# Editing a nanobody against a phosphopantetheine-binding protein

The target is a phosphopantetheine-binding protein from Sphingobacterium sp. ML3W, or possibly one domain of it.

Target sequence: MPDPDEGLLGTGTEYVGARNAVESLLVLIWEEVLGRSGIGIHDNFFDLGGNSLKAMELSLLVRKKIDAKIDLRKLFLHADIESLAAEIDHALWFGKADNVKTDDENKTYISV

Starting nanobody, numbered sequentially rather than by an antibody scheme: EVQLVESGGGLVQAGGSLRLSCVASGIDLMSDFLAWYRQPPGNERDWVATIYDGKTNYADSVKGRFTVSRDNAKNTLYLQMNSLEPEDTATYYCWDLYHQIWGQGTLVTVSS

Predicted starting complex, target first:
Amino acid sequence: MPDPDEGLLGTGTEYVGARNAVESLLVLIWEEVLGRSGIGIHDNFFDLGGNSLKAMELSLLVRKKIDAKIDLRKLFLHADIESLAAEIDHALWFGKADNVKTDDENKTYISV
Amino acid sequence: EVQLVESGGGLVQAGGSLRLSCVASGIDLMSDFLAWYRQPPGNERDWVATIYDGKTNYADSVKGRFTVSRDNAKNTLYLQMNSLEPEDTATYYCWDLYHQIWGQGTLVTVSS
Repeated sequence: MPDPDEGLLGTGTEYVGARNAVESLLVLIWEEVLGRSGIGIHDNFFDLGGNSLKAMELSLLVRKKIDAKIDLRKLFLHADIESLAAEIDHALWFGKADNVKTDDENKTYISV
Repeated sequence: EVQLVESGGGLVQAGGSLRLSCVASGIDLMSDFLAWYRQPPGNERDWVATIYDGKTNYADSVKGRFTVSRDNAKNTLYLQMNSLEPEDTATYYCWDLYHQIWGQGTLVTVSS
């Protein structure tokens, strides 16, 4: 049995499926990167076997497929699909790249 | 000009089937991220299905009944809807995430 029902009565994250196209895309990308199925929008990337190399692969796929720049630090900060999808929706609404540039580029932020 | 045009909607009895088409112009569907949404009368648009690089994902309410597919030679996205229920009554839209464009919609009415 590949997916015991522990989230309702035991430990672990309750499964919640994708609710919109961005969440659905992220589910599909994560399944590709992590080599598994049944990923819910509340699951943590690193709990599912993610690491920094796979996170970079994920970030590149998001940029290639959606044409959205996602700060890799924000990706690690938002390690679940629900949070990452919200960041991507916000980034697409305000533009395709970080909307703030300074003389010090390590201060680049995604505006909300 | 980038454009999505849906067709194939109509009136069908419960238990019936319909196949919707979404023809893209001005974009190449090989860019891979398209989705179906639907807007029931008096309600907001709900996500239905996504296709990314030949992979598909579905809202729980349509899983097992609806199938999304793509024909790159015809630059067309399809939604095969089987075992239709009155709750599937809606205007169906295709959506291109990358270009953030919607089609005009095609009305599906499922009578009991």

All structures and binding outcomes here are computational estimates, and none has been measured.

## Mutant 1

Problem: What do S31G, D32E and F33L in the nanobody's CDR1 do together with Y52D in CDR2?

Solution: Computed binding stays about level, so the starting nanobody remains the working design. Y52 lies against the target's L25, L28, I29 and K65 and hydrogen-bonds to its E32, whereas D52 only forms a salt bridge with K65. L33 keeps target L25 but loses A21, and binder G31 and E32 make no lasting contact. The new charge pair may offset the lost packing.

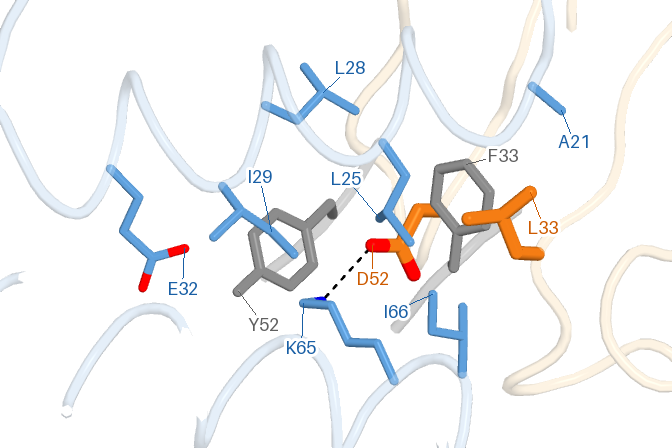
Y52D and F33L, with old side chains in gray, new ones in orange and target residues, including L25, E32 and K65, in blue. These views use one predicted model apiece and draw its polar contacts as dashes; the text counts only contacts that most of the models share.

## Mutant 2

Problem: How does the design respond to T50N, K55W and N57L in CDR2, plus Y98H in CDR3?

Solution: It is predicted to bind far worse. In the working design, T50 and N57 hydrogen-bond to target S24, K55 rests on target L28, and Y98 meets target I66 and D67. The mutant cannot be placed reliably on the target, so contacts cannot show which edit is responsible.

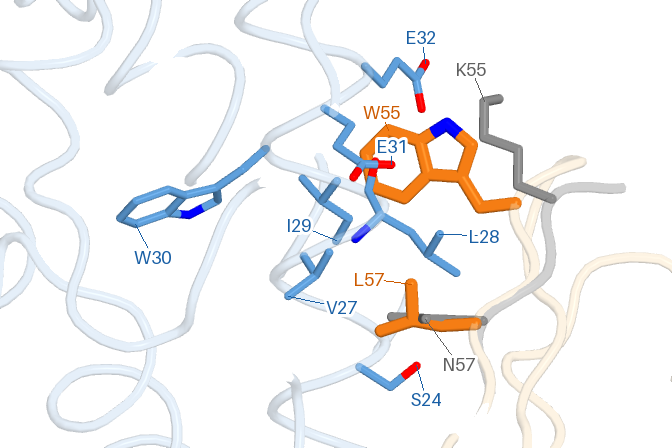
K55W and N57L overlaid on the working design's pose, near target S24, V27 and L28.

## Mutant 3

Problem: What follows from N57A in CDR2 and L97Y in CDR3?

Solution: Computed binding goes up, and both edits enter the working design. Y97 retains leucine's contacts with target V22 and I66, reaches L92 and hydrogen-bonds to the I66 backbone. A57 gives up a hydrogen bond to target S24. Tyrosine's longer reach and hydroxyl plausibly outweigh that loss, although neither edit is tested alone.

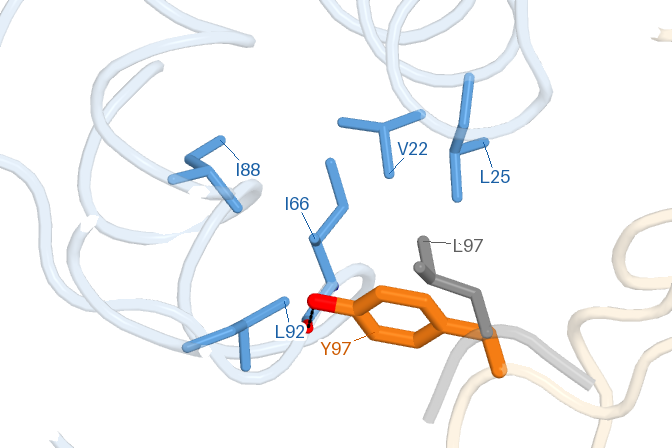
L97Y among target V22, L25, I66, I88 and L92.

## Mutant 4

Problem: What happens with L29I and F33P in CDR1, alongside Y98T and Q100N in CDR3?

Solution: The set is predicted to be helpful and is carried forward. The nanobody shifts, with P33 touching target L25 and K65 where phenylalanine touched A21 and L25. T98 hydrogen-bonds to the backbone of target K65, replacing a tyrosine that by now has no stable contact. N100 meets target D67, where glutamine grazed L92 and K96, and binder position 29 stays out of contact.

Binder Y37 and Y97 lose hydrogen bonds to the target backbone, while S31 gains one to target K65. The new bonding around K65 may more than compensate.

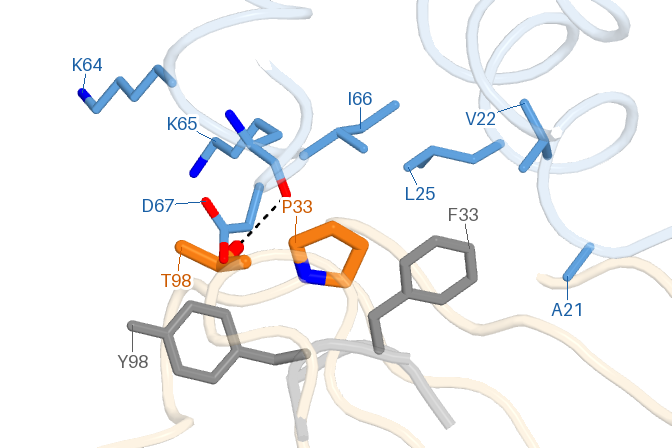
F33P and Y98T beside target A21, L25, K65 and D67.

## Mutant 5

Problem: Where do S31N in CDR1 and Y52L in CDR2 lead?

Solution: This mutant is predicted to bind better and becomes the working design. L52 covers target L25, L28, I29 and K65 as tyrosine did, without the hydrogen bond to E32, which suggests that nonpolar packing is enough here. N31 loses serine's backbone bond to target K65.

As the pose adjusts, framework Y37 regains its bond to the backbone of target A21, and framework W47 again touches target A18. Binder D53 also no longer sits close to the like-charged target E32. The benefit may therefore be partly indirect.

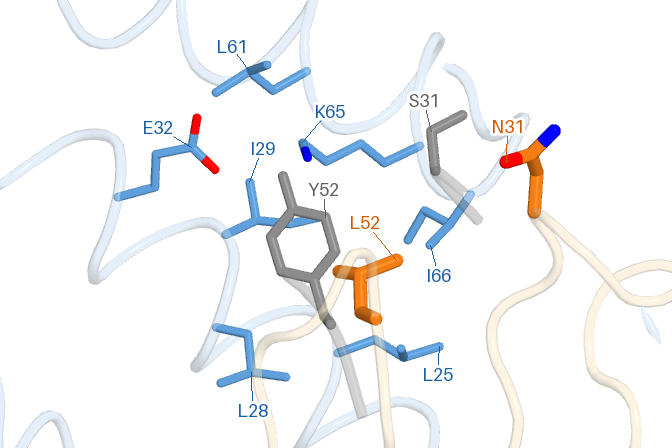
Y52L and S31N with target L25, L28, I29, E32 and K65.

## Mutant 6

Problem: What is the effect of the neighbouring CDR2 edits L52P and D53F?

Solution: Computed binding goes down sharply. P52 keeps target L25 and L28 but no longer reaches I29 or K65. D53 forms a salt bridge with target K65 in the working design, and uncharged F53 can only lean against that lysine. Both losses probably contribute.

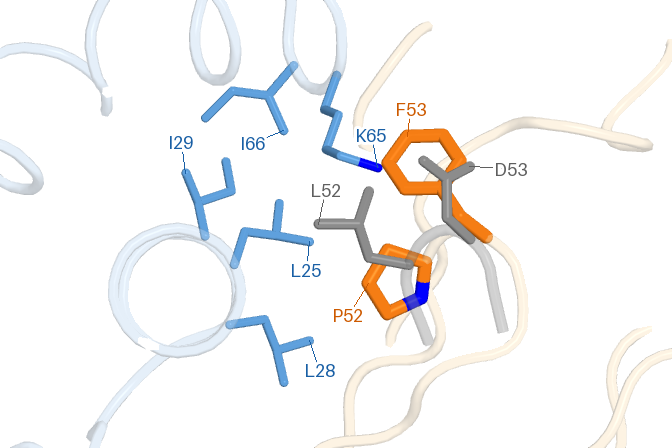
L52P and D53F facing target L25, L28, I29 and K65.

## Mutant 7

Problem: How do L52M in CDR2 and N100W in CDR3 fare?

Solution: They are predicted to be very harmful. M52 touches the same residues as leucine, while W100 trades target K96 for I66 and L92, with a hydrogen bond to the I66 backbone. These local contacts do not explain the drop. The cost may lie in the altered pose, which breaks Y37's hydrogen bond and W95's packing with target A21.

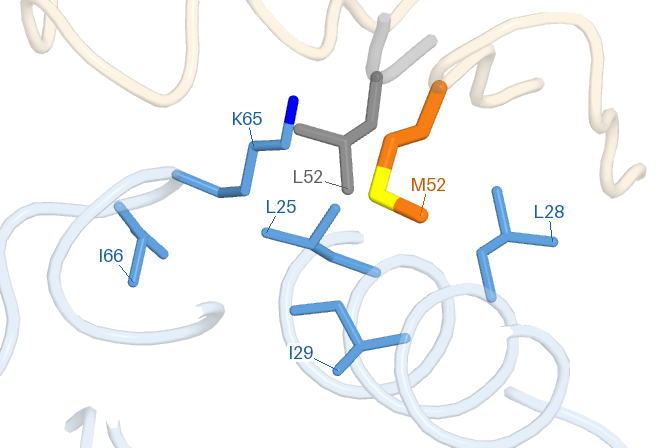
L52M against target L25, L28, I29 and K65.

## Mutant 8

Problem: What comes of pairing P33S in CDR1 with D53Q in CDR2?

Solution: Computed binding goes down. S33 still touches target L25, but neutral Q53 replaces the salt bridge to target K65 with simple packing, and Y97 loses target I88. The missing charge is a likely cause, though giving up proline's rigidity may also matter.

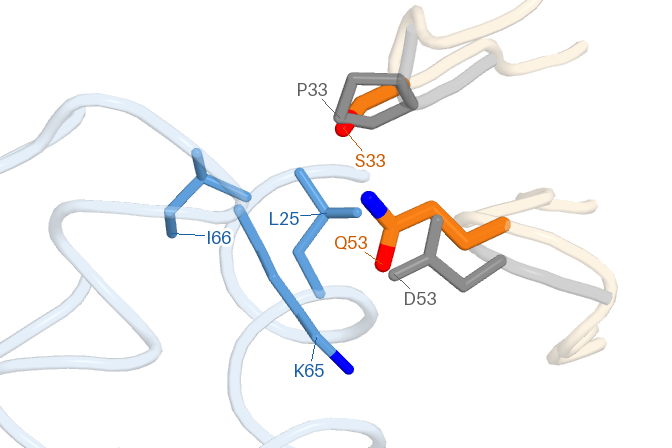
P33S and D53Q near target L25, K65 and I66.

## Mutant 9

Problem: What if T50I in CDR2 and Y97F in CDR3 each remove a hydroxyl?

Solution: The mutant is predicted to bind much worse. I50 contacts target A21, S24 and L25 but cannot make threonine's hydrogen bond to S24. F97 loses the bond to the backbone of target I66, along with contact to V22 and I88, and the nanobody moves. The hydroxyls may help hold it in register on a largely nonpolar surface.

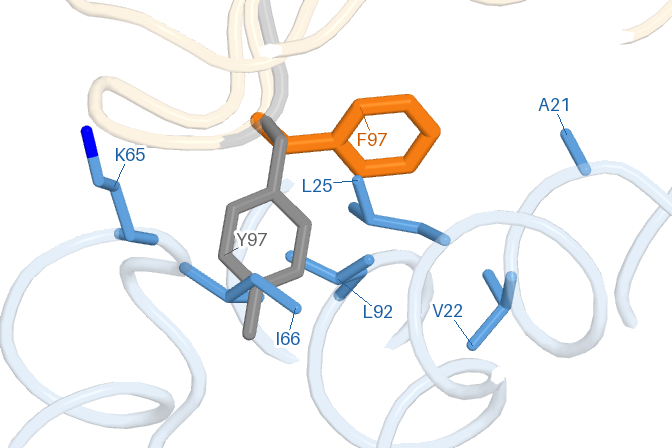
Y97F near target V22, L25, I66 and L92, with the earlier binder overlaid on the new pose.

## Mutant 10

Problem: What do G54T in CDR2 and H99Y in CDR3 bring?

Solution: They are predicted to be harmless but offer no clear gain, so the working design is unchanged. Neither original residue holds a stable contact. T54 makes none either, and Y99 adds a backbone hydrogen bond to target K96. These positions seem peripheral enough to accept larger side chains.

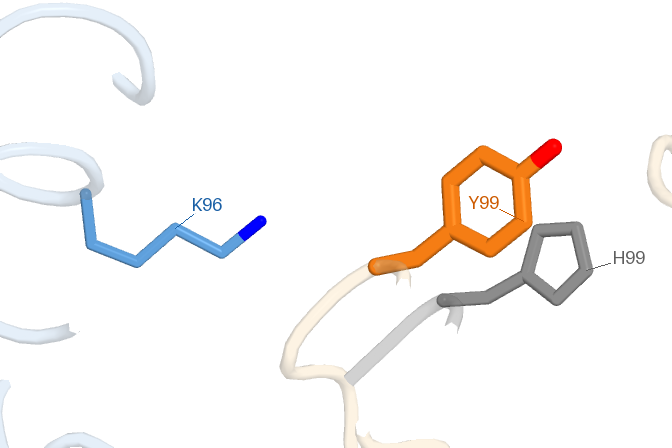
H99Y beside target K96.

## Mutant 11

Problem: How does T50Q in CDR2 combine with Y97L in CDR3?

Solution: Computed binding falls steeply. Q50 still hydrogen-bonds to target S24 but exchanges L25 for A21. L97 touches only target A21, whereas tyrosine spans V22, L25, I66, I88 and L92 and bonds to the I66 backbone. In the shifted pose, L52 also loses target L25 and I29, so thinner hydrophobic packing is a plausible explanation.

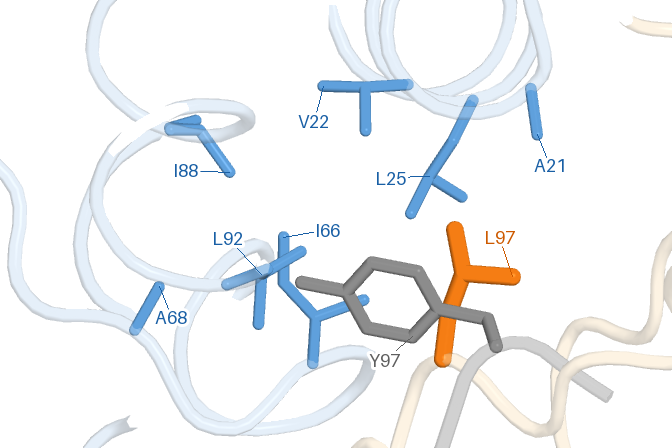
Y97L with target A21, V22, L25, I66, I88 and L92.

## Mutant 12

Problem: What happens when CDR2 takes T50S, L52V, D53N and A57S at once?

Solution: The combination is predicted to be very harmful, and no dependable pose emerges. The edits trim side chains that meet target L25, remove the charge paired with target K65 and make the residue against target L28 polar. Modest losses may add up, but there are no new contacts to confirm this.

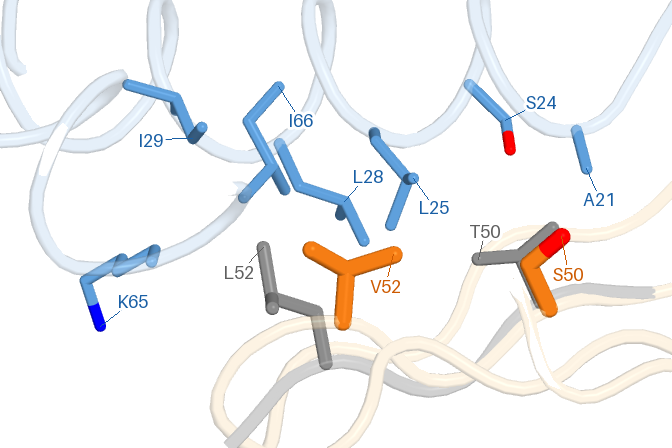
L52V and T50S superimposed on the working design's pose, near target S24, L25, L28 and I29.

## Mutant 13

Problem: What results from the larger CDR2 side chains of L52F and A57R?

Solution: The design is predicted to bind worse. R57 keeps alanine's contact with target L28, adds S24 and V27, and forms a salt bridge with E31. However, the pose changes, and F52 leaves target L28 and I29 while picking up I66. The added charge pair apparently cannot make up for the altered fit.

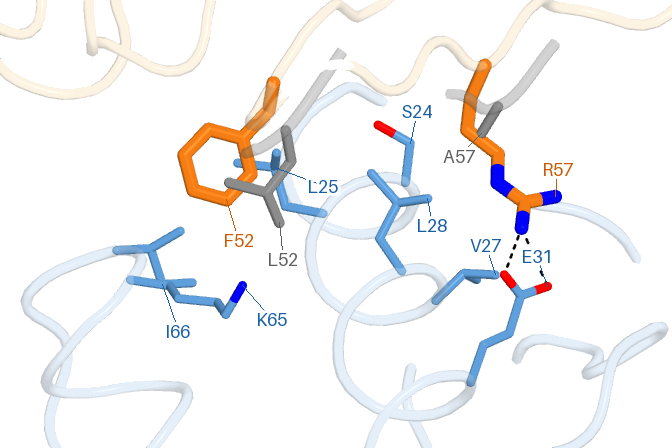
L52F and A57R alongside target L25, L28, E31 and K65.

## Mutant 14

Problem: How do M30R and P33F in CDR1 behave with L52Y and A57L in CDR2?

Solution: Computed binding goes down a long way. F33 gains packing, L57 moves from target L28 to S24 and V27, and R30 stays out of contact. Y52 now meets only target K65, D53 loses its salt bridge, and Y97 loses its bond to target I66. F33 and Y52 are both starting residues, so their fit seems to depend on their surroundings.

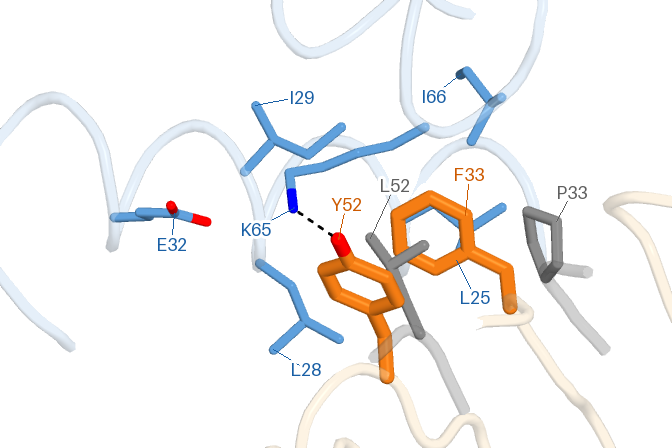
L52Y and P33F near target L25, I29, K65 and I66.

## Mutant 15

Problem: What do the CDR3 edits Y97L and H99Y do together?

Solution: They are predicted to be harmful. L97 again exchanges tyrosine's broad packing and hydrogen bond for target A21 alone, and Y99 only brushes target K96. Since H99Y is tolerated in mutant 10, Y97L is the likelier cause.

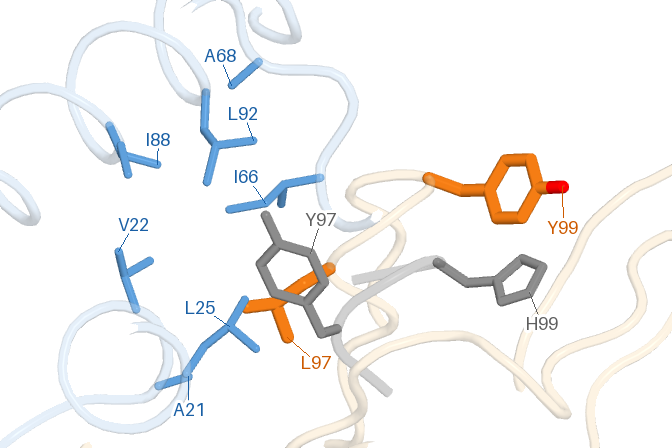
Y97L and H99Y with target A21, V22, I66 and L92.

## Mutant 16

Problem: What is the outcome of P33R in CDR1 and Y97R in CDR3?

Solution: Predicted binding is far worse, and the mutant's placement is uncertain. P33 and Y97 both touch target L25, and Y97 covers the nonpolar residues around it. Long, charged arginines would probably be costly to bury there.

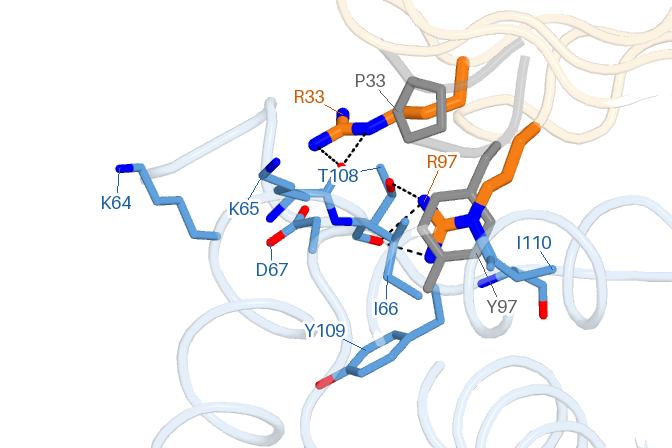
Y97R and P33R drawn with target K64, K65, I66, D67 and Y109.

## Mutant 17

Problem: How does the design take M30S in CDR1 with Y97L in CDR3?

Solution: Computed binding goes down. Binder position 30 has no lasting contact before or after, while L97 reaches only target A21 and V22. The pose shifts, separating T50 from target L25 and L52 from target I29. As in mutants 11 and 15, the loss of tyrosine is a likely factor.

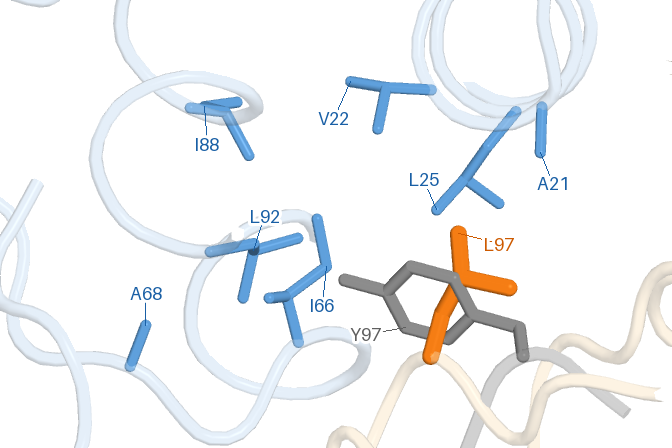
Y97L beside target A21, V22, I66 and I88.

## Mutant 18

Problem: What follows from P33V in CDR1, L52I and K55L in CDR2, and W95V in CDR3?

Solution: This mutant is predicted to bind far worse. V33 adds target K65 and I66, and L55 keeps target L28, but I52 retains only target K65. V95 loses tryptophan's contacts with target A21 and L92, and in the new pose Y97 no longer bonds to target I66. Every replacement is hydrophobic, which suggests that size and shape matter too.

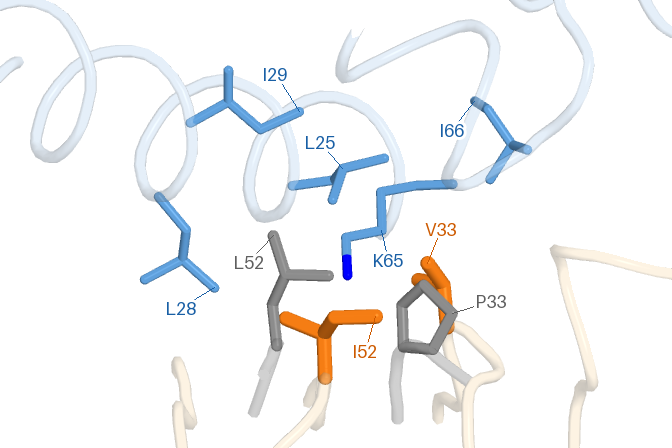
L52I and P33V near target L25, L28, I29 and K65.

## What the target wants from a binder

The best design overall is mutant 5, which is predicted to bind far better than the start and has a confidently modelled interface. It carries L29I, S31N, F33P, Y52L, N57A, L97Y, Y98T and Q100N.

Final sequence: EVQLVESGGGLVQAGGSLRLSCVASGIDIMNDPLAWYRQPPGNERDWVATILDGKTAYADSVKGRFTVSRDNAKNTLYLQMNSLEPEDTATYYCWDYTHNIWGQGTLVTVSS

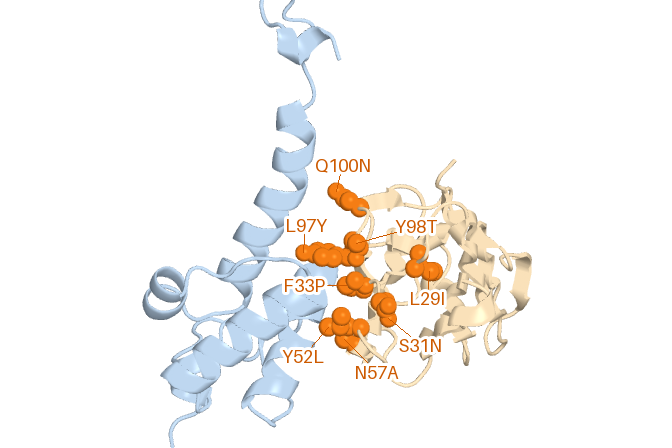
The final complex, with the target in pale blue, the binder in pale orange and side chains that differ from the start as orange spheres.

The predictions favor close packing on the target's nonpolar helical surface, supported by well-placed polar bonds. The strongest case is for tyrosine at binder position 97, covering target V22, L25, I66, I88 and L92 and bonding to the I66 backbone. In CDR2, they favor leucine at 52 against target L25, L28 and I29, a negative charge at 53 opposite target K65, and threonine at 50 bonding to target S24. Compact P33 and A57 sit against target L25 and L28 respectively, while the binder's aromatic Y37, W47 and W95 gather around target A21.

The predictions disfavor replacing Y97, neutralizing D53, reshaping L52 or putting arginine into the nonpolar patch. Extra contacts often fail to raise computed binding when they come with a shift that breaks existing ones. Because every mutant combines edits, these preferences for individual positions remain inferences.